# Nanobody variants against a DUF6265 domain-containing protein

The target is a DUF6265 domain-containing protein from Sphingomonadales.

Target sequence: MKFAAALPLALLFPLPLAAQEAPALPDWLAGCWEASDGERWVEECWTVPRAGIMLGSGRSGDGERLLGWETMRIALDEPNGDGPNVRMAFLAAPMGATPTLFAWSPGDSEGVTFINTANEYPQRIRYWREGRELMAEISLVDGSNPMRWTYRRMDD

Starting nanobody, numbered sequentially: QGQLVESGGGLVQPGGSLRLSCADAGDTSLNYMYAWYRQAPGKERELVARIFGDVPLKYADFVKGRFTISRDNAKSTLYLQMNSLKPEDTAMYYCARSLITGKSVSPIPYWGQGTRVTVSA

Predicted starting complex, target first:
């Protein structure tokens, strides 16, 4: 039979919690951002981090016609029902509806990722920077069915 | 932003099949989720199936593999293939689309006018 090199059980048991990534509010998201294609536009704005929270807003339109809007927040230590607080959460509330919570997922070295596998769509929200651009993407949890925005800062 | 126009309803015997169609005159390359709902007389409107792009996301429990939601490659037409129809499937069937508003989906869908399906025993 195999003697698969038993990695010392120490590698499996004593991963201290301090070795895990700690979430930080993505201050590089702050500001107002726009993506457009012809008459279609999407924008979102975020406050700078303060007191463990960033407040956000989004809207989209076609020329002068509003298509939709949402309010958002990213917050540390966010309540989530009767369970433990989420270390960092993204909340999105479309058009005044009840917010949906997406929990921060570690391991995104180039940006920030939030997950909710109980949501039908999206299940995954990711933001990252590429030069002067802000990238935003939503998808299913495995990355399928993506929608992506390439934002530029509105002050540029 | 055109209208949603359903077709393909009609009278069918139990065990039969129908294919419902929903033409969306709006820009179907946009950020929309599509769904079929149904409403039987005296009952609440209920979800039948939901799709994003060409990937089905959900079927109601009562479907039990009998119905298939799909969209064509041009994404201008939504379909519901209905097989093994039962009298309980008698209802008005509605196409719906919901805008993806950035990181969220709009809670209020845009509704079609519906197409009637009658399964007569």

All structures and outcomes here are computational predictions, not measurements.

## Design 1: Thr28Pro and Lys103Arg

With Thr28Pro and Lys103Arg, interaction with the target is predicted to be favoured. In CDR3, Arg103 keeps lysine's salt bridge to target Glu44, trades packing against Ile138 for Glu70 and Met72, and adds hydrogen bonds to Tyr127 and Tyr151. Binder position 28 makes no steady contact either way, so arginine's broader hydrogen-bonding group is the likelier contributor, though it is not tested alone. Both changes enter the parent sequence.

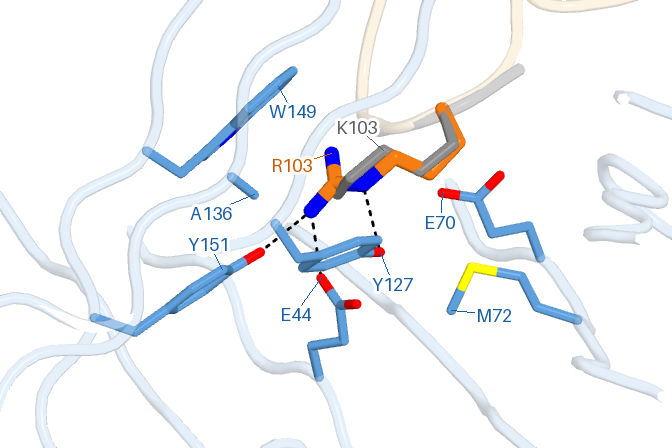
Lys103Arg (old side chain gray, new orange) with target Glu44, Tyr127 and Tyr151 (blue). Each close-up shows one of several predicted models, with close polar atoms joined by dashes; the text counts only contacts that most of the models share.

## Design 2: Leu57Asp and Ser104Ala

This variant is expected to lose much of its affinity, and it cannot be placed reliably on the target. In the parent sequence, Leu57 rests against target Leu140 and Ser104 hydrogen-bonds to target Glu70. Either the added charge or the missing hydroxyl could be responsible.

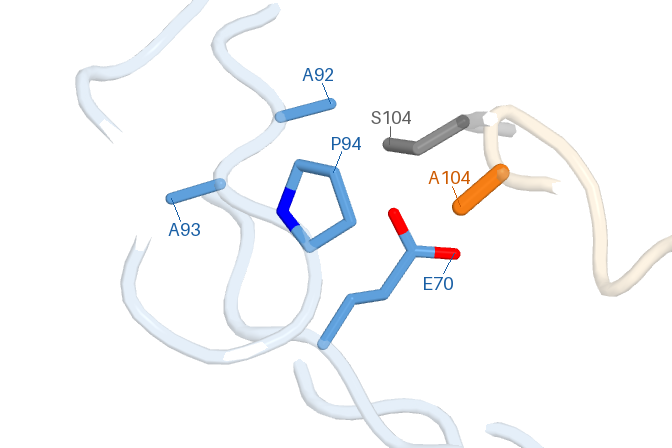
Ser104Ala with target Glu70 and Pro94.

## Design 3: Asn31Met and Leu99Ile

Predicted affinity for this pair: severely compromised. Met31 meets target Met147 as asparagine does, while Ile99 only grazes target Leu67, where leucine packs. Branching nearer the backbone may spoil that fit, but the contacts hardly explain so large a loss.

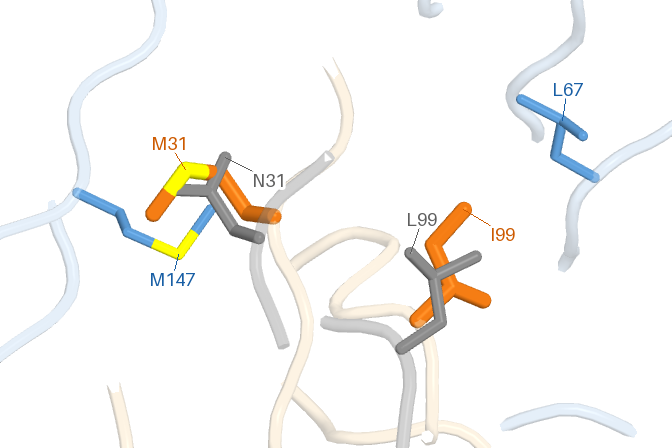
Asn31Met and Leu99Ile with target Met147 and Leu67.

## Design 4: Ile100Trp

With Ile100Trp, modelled binding is strongly disfavoured. The binder's Ile100 sits against target Tyr121 and Met147, whereas tryptophan yields no dependable complex. Its rings are probably too large for this space.

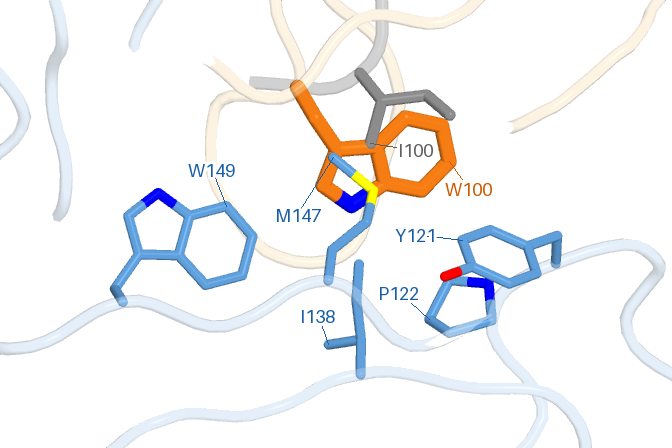
Ile100Trp with target Tyr121 and Met147.

## Design 5: Gly102Gln

The Gly102Gln variant is predicted to lose affinity. Where glycine only brushes the target, glutamine reaches its Val42 and Gly58 and hydrogen-bonds to its backbone at Glu43 and Arg59. However, binder Arg103 loses packing against target Glu70 and its bond to Tyr151, suggesting that filling this space disturbs a neighbour.

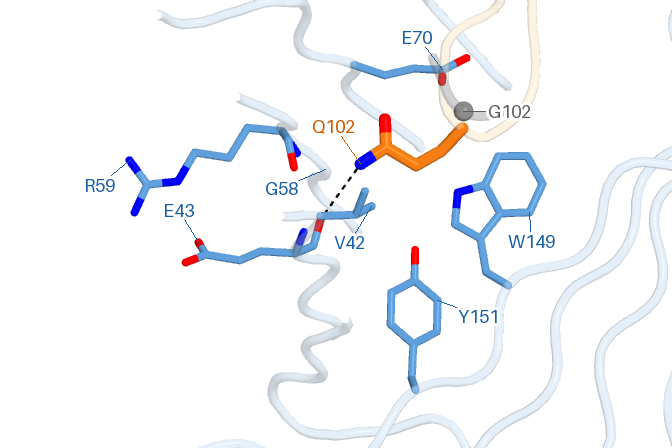
Gly102Gln with target Val42, Glu43, Gly58 and Arg59.

## Design 6: Phe52Ala and Val105Ile

Computed affinity for these changes: sharply reduced. In CDR2, Ala52 keeps target Tyr121 but gives up phenylalanine's contacts with Asn145 and Met147. Ile105 packs more fully than valine, against target Tyr121 and Pro122, so the missing ring is the more plausible cause.

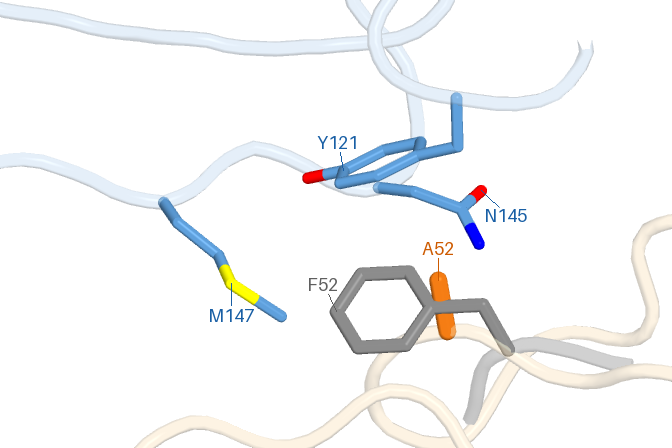
Phe52Ala with target Tyr121, Asn145 and Met147.

## Design 7: Arg103Lys and Pro107Gly

With these changes, interaction is expected to be disfavoured. Lys103 retains the salt bridge to target Glu44 but not the hydrogen bond to Tyr127. Gly107 loses proline's packing against target Pro94 and Ala97, and may loosen CDR3. Binder Asp27 and Ser29 also lose their bonds to target Arg40.

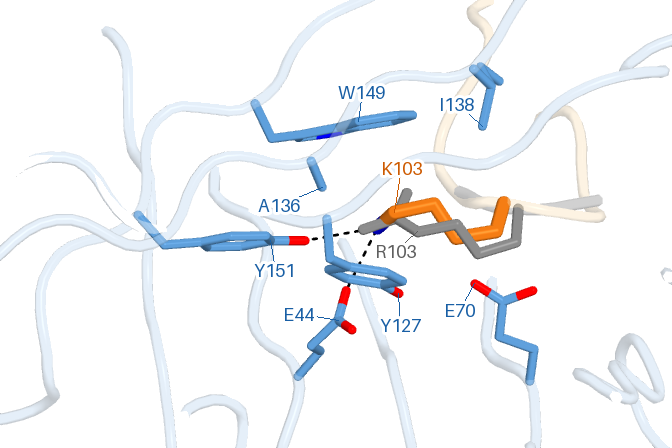
Arg103Lys with target Glu44, Tyr127 and Tyr151.

## Design 8: Leu57Arg

The Leu57Arg variant loses a great deal of predicted affinity. Packing against target Leu140 gives way to a hydrogen bond with Asn145, which in turn loses its bond to binder Phe52 and its contact with binder Val55. The long, charged side chain seems to compete with its CDR2 neighbours.

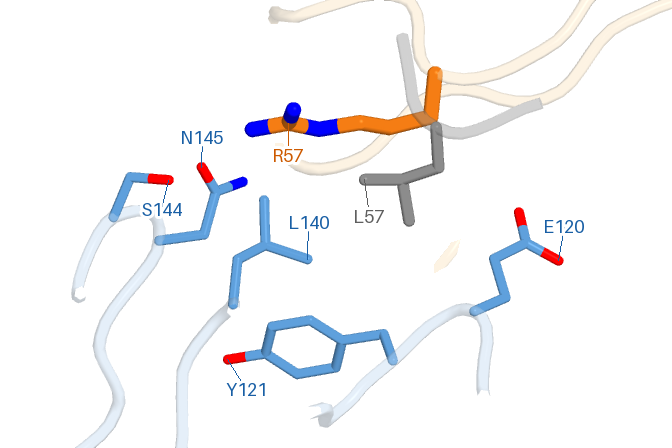
Leu57Arg with target Leu140 and Asn145.

## Design 9: Leu57Ile and Thr101Ser

With this pair, computed interaction is heavily disfavoured. Ile57 loses target Leu140, Ser101 loses target Leu67, and binder Phe52 comes away from target Asn145 and Met147. Both changes preserve chemical character, so shape appears to matter at one or both sites.

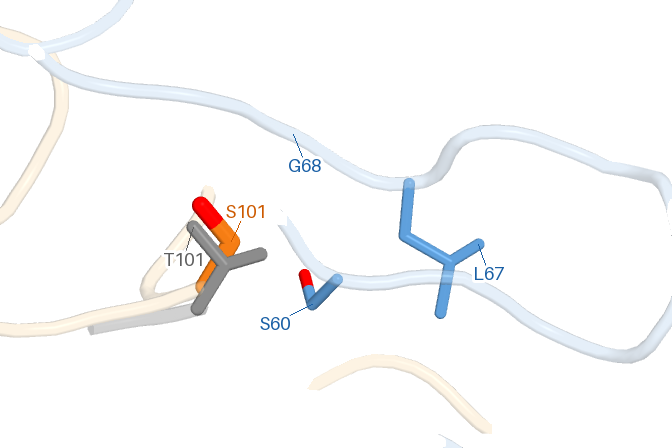
Thr101Ser with target Ser60, Leu67 and Gly68.

## Design 10: Leu57Lys and Ser104Pro

This variant is expected to bind far more weakly, and no trustworthy binding arrangement emerges. Lys57 puts charge where leucine meets target Leu140. Pro104 removes the hydroxyl that bonds to target Glu70 and constrains the backbone. Their effects cannot be separated.

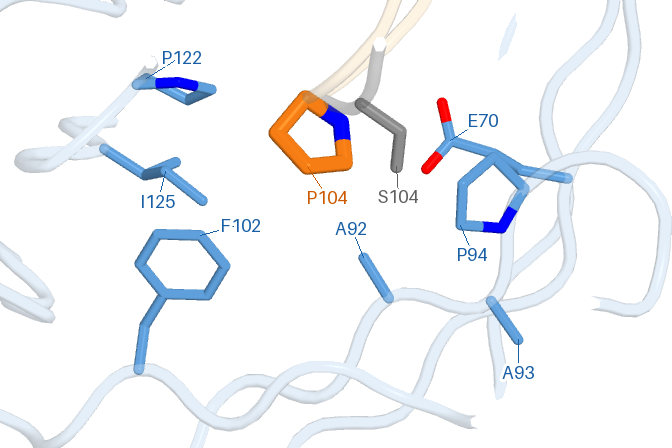
Ser104Pro with target Glu70 and Pro94.

## Design 11: Phe52Asn and Ile100Gln

Predicted affinity for this pair: greatly compromised. The binder's placement is uncertain. Both original side chains lie against target Tyr121 and Met147, and polar amides presumably suit that largely nonpolar patch poorly.

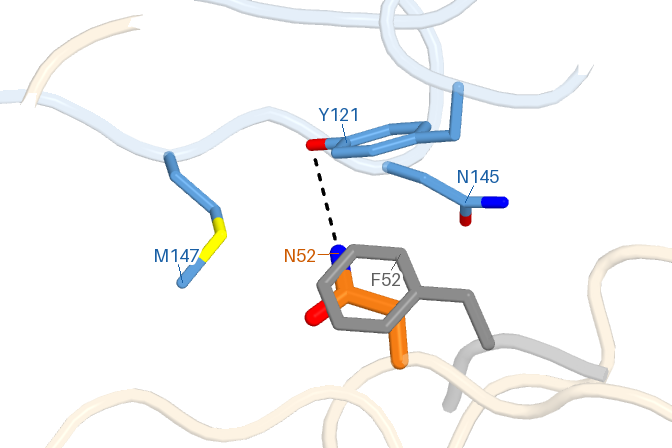
Phe52Asn with target Tyr121, Asn145 and Met147.

## Design 12: Thr101Ile

With Thr101Ile, modelled interaction is favoured. Threonine leans on target Leu67, whereas isoleucine settles against Gly68, Trp69, Pro94 and Met95. The larger nonpolar side chain apparently bridges a target strand and a nearby loop. Ile101 joins the parent sequence.

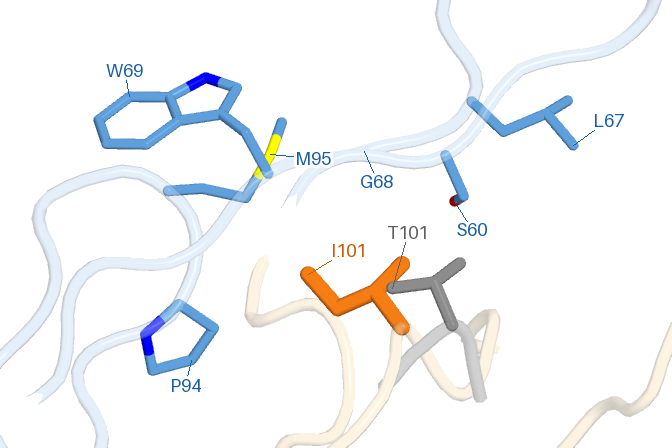
Thr101Ile with target Gly68, Trp69, Pro94 and Met95.

## Design 13: Ile101Asn and Ile108Leu

This variant is predicted to lose affinity. Asn101 exchanges isoleucine's packing for a hydrogen bond to target Ser60, probably a poor trade, and binder Ser104 loses its backbone bond to target Glu70. Binder position 108, previously without steady contact, just skims target Met95.

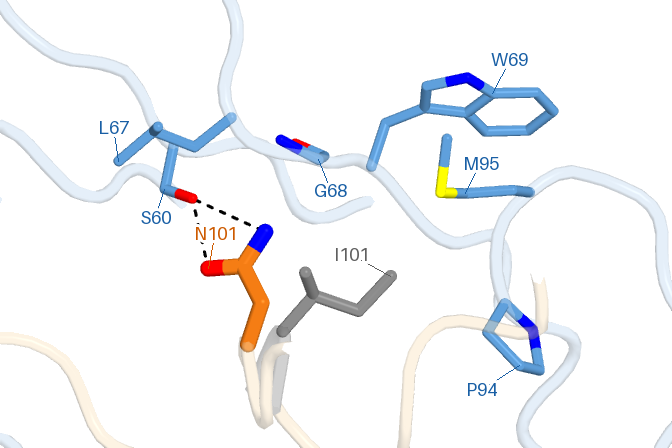
Ile101Asn with target Ser60, Trp69 and Met95.

## Design 14: Ile101Val and Ser104Thr

Expected affinity for these changes: much reduced. The shorter Val101 no longer reaches target Pro94 and Met95. Thr104 keeps serine's bonds to target Glu70 and additionally touches target Phe102, while binder Arg103 loses target Met72. Lost packing and crowding by threonine's methyl group may both contribute.

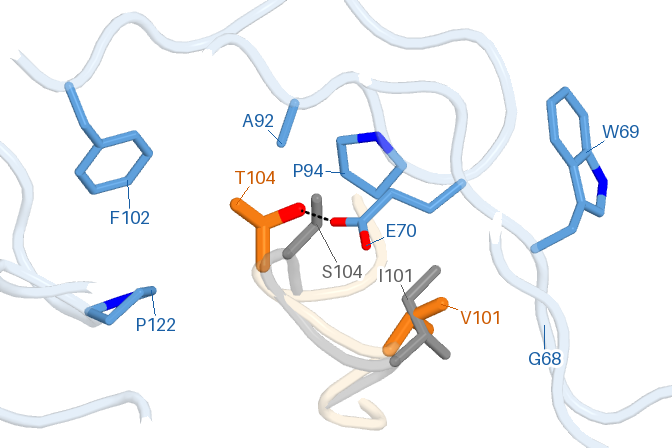
Ile101Val and Ser104Thr with target Trp69, Glu70, Pro94 and Phe102.

## Design 15: Ile101Leu and Arg103Ile

With this pair, predicted interaction is essentially unaffected. Leu101 keeps target Gly68 and Met95 and adds a backbone hydrogen bond to Ser60. Ile103 loses the salt bridge to target Glu44 and the bonds to its tyrosines, yet nestles among Met72, Phe90, Ile125, Tyr127 and Ile138. Nonpolar packing may suffice here, or the changes may offset each other. The parent sequence stays.

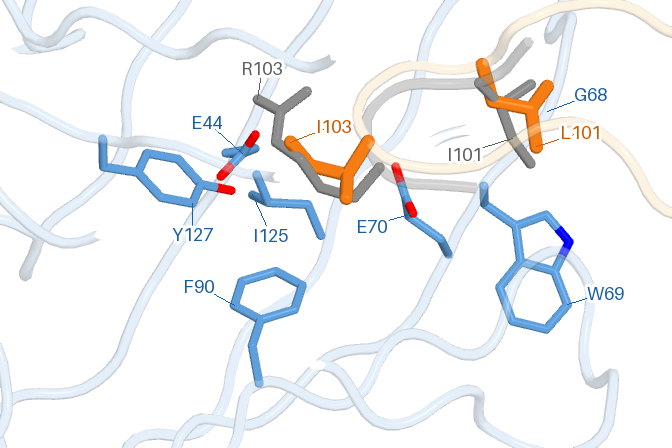
Ile101Leu and Arg103Ile with target Glu44, Gly68, Phe90 and Tyr127.

## Design 16: Ile101Val and Arg103Lys

This variant loses computed affinity. Val101 again misses target Pro94 and Met95, while Lys103 drops target Met72, Phe90 and the hydrogen bond to Tyr127. The loss is milder than in design 14, which shares Val101, suggesting that Ser104Thr costs more than Arg103Lys.

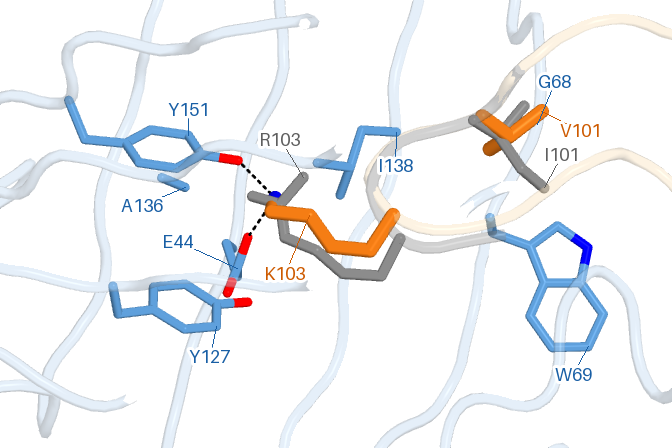
Ile101Val and Arg103Lys with target Glu44, Trp69 and Tyr127.

## Design 17: Gly53Asn and Ile108Asp

Predicted affinity for this pair: improved. Where glycine has no steady contact, Asn53 hydrogen-bonds to target Asn145, and binder Leu57 shifts from target Leu140 to Tyr121. Asp108, like isoleucine, has no lasting partner on the target. The new bond is a plausible explanation, but neither change is isolated. Both enter the parent sequence.

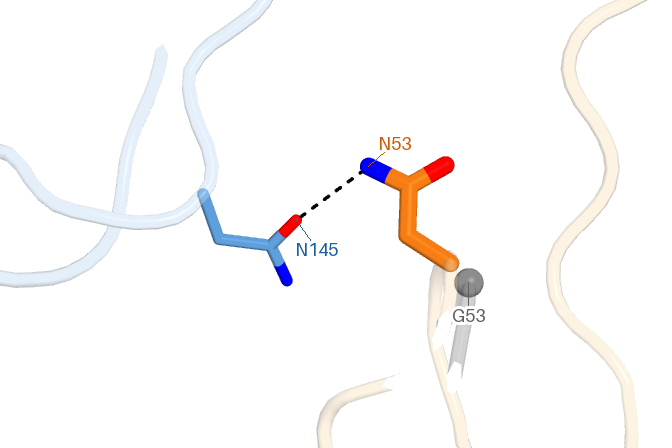
Gly53Asn with target Asn145.

## Design 18: Met33Trp and Gly102Ile

With these changes, modelled interaction is strongly disfavoured. Binder position 33 moves from target Tyr121 to Glu120, and Ile102 presses against target Glu44, Gly58, Arg59, Glu70 and Met72, where glycine makes little contact. Binder Phe52 and Asn53 lose their hydrogen bonds to target Asn145, so the added bulk may displace CDR2.

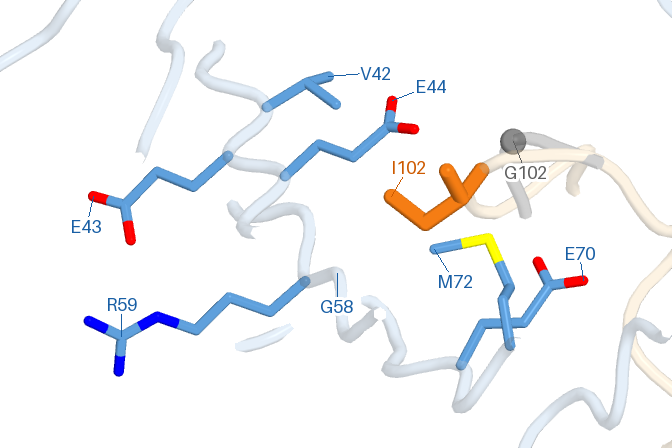
Gly102Ile with target Glu44, Gly58, Arg59 and Glu70.

## Final sequence: Thr28Pro, Gly53Asn, Thr101Ile, Lys103Arg and Ile108Asp

Design 17 ranks best overall and is predicted to bind far better than the starting nanobody.

Final nanobody: QGQLVESGGGLVQPGGSLRLSCADAGDPSLNYMYAWYRQAPGKERELVARIFNDVPLKYADFVKGRFTISRDNAKSTLYLQMNSLKPEDTAMYYCARSLIIGRSVSPDPYWGQGTRVTVSA

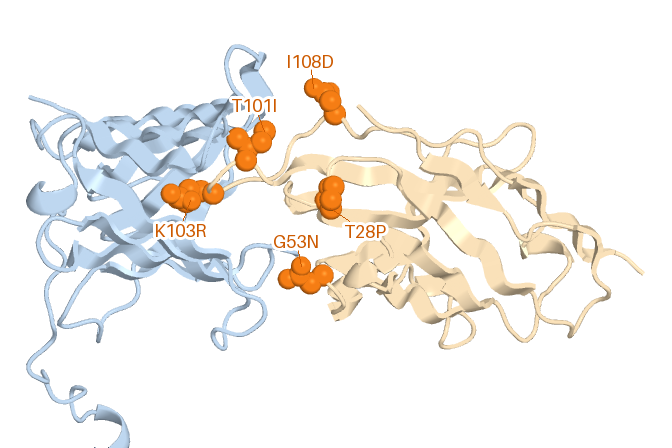
The final complex, with the target pale blue, the binder pale orange and the changed side chains as orange spheres.

## What the predictions favour

The predictions favour a CDR3 fitted closely to the target's strands. Binder Arg103 combines nonpolar packing with bonds to target Glu44, Tyr127 and Tyr151, although Ile103 paired with Leu101 does about as well. Binder position 101 prefers a nonpolar side chain long enough to reach target Met95. Ser104 supplies a small hydrogen-bonding partner for target Glu70, while Leu99 and Pro107 cover target Leu67 and Pro94.

Around target Tyr121 and Met147, the preferred binder residues are aromatic Phe52 and medium-sized, nonpolar Ile100, with Leu57 nearby. Polar contacts complete the modelled interface: binder Asn53 with target Asn145, binder Arg50 and Lys58 with target Glu120, and binder Asp27 with target Arg40.

The predictions argue against bulk at binder positions 100 and 102 and against charge at 57. Paired changes also caution against removing the ring at 52, replacing Ser104, or making 101 shorter or polar. Added contacts tend not to pay when neighbouring residues lose theirs.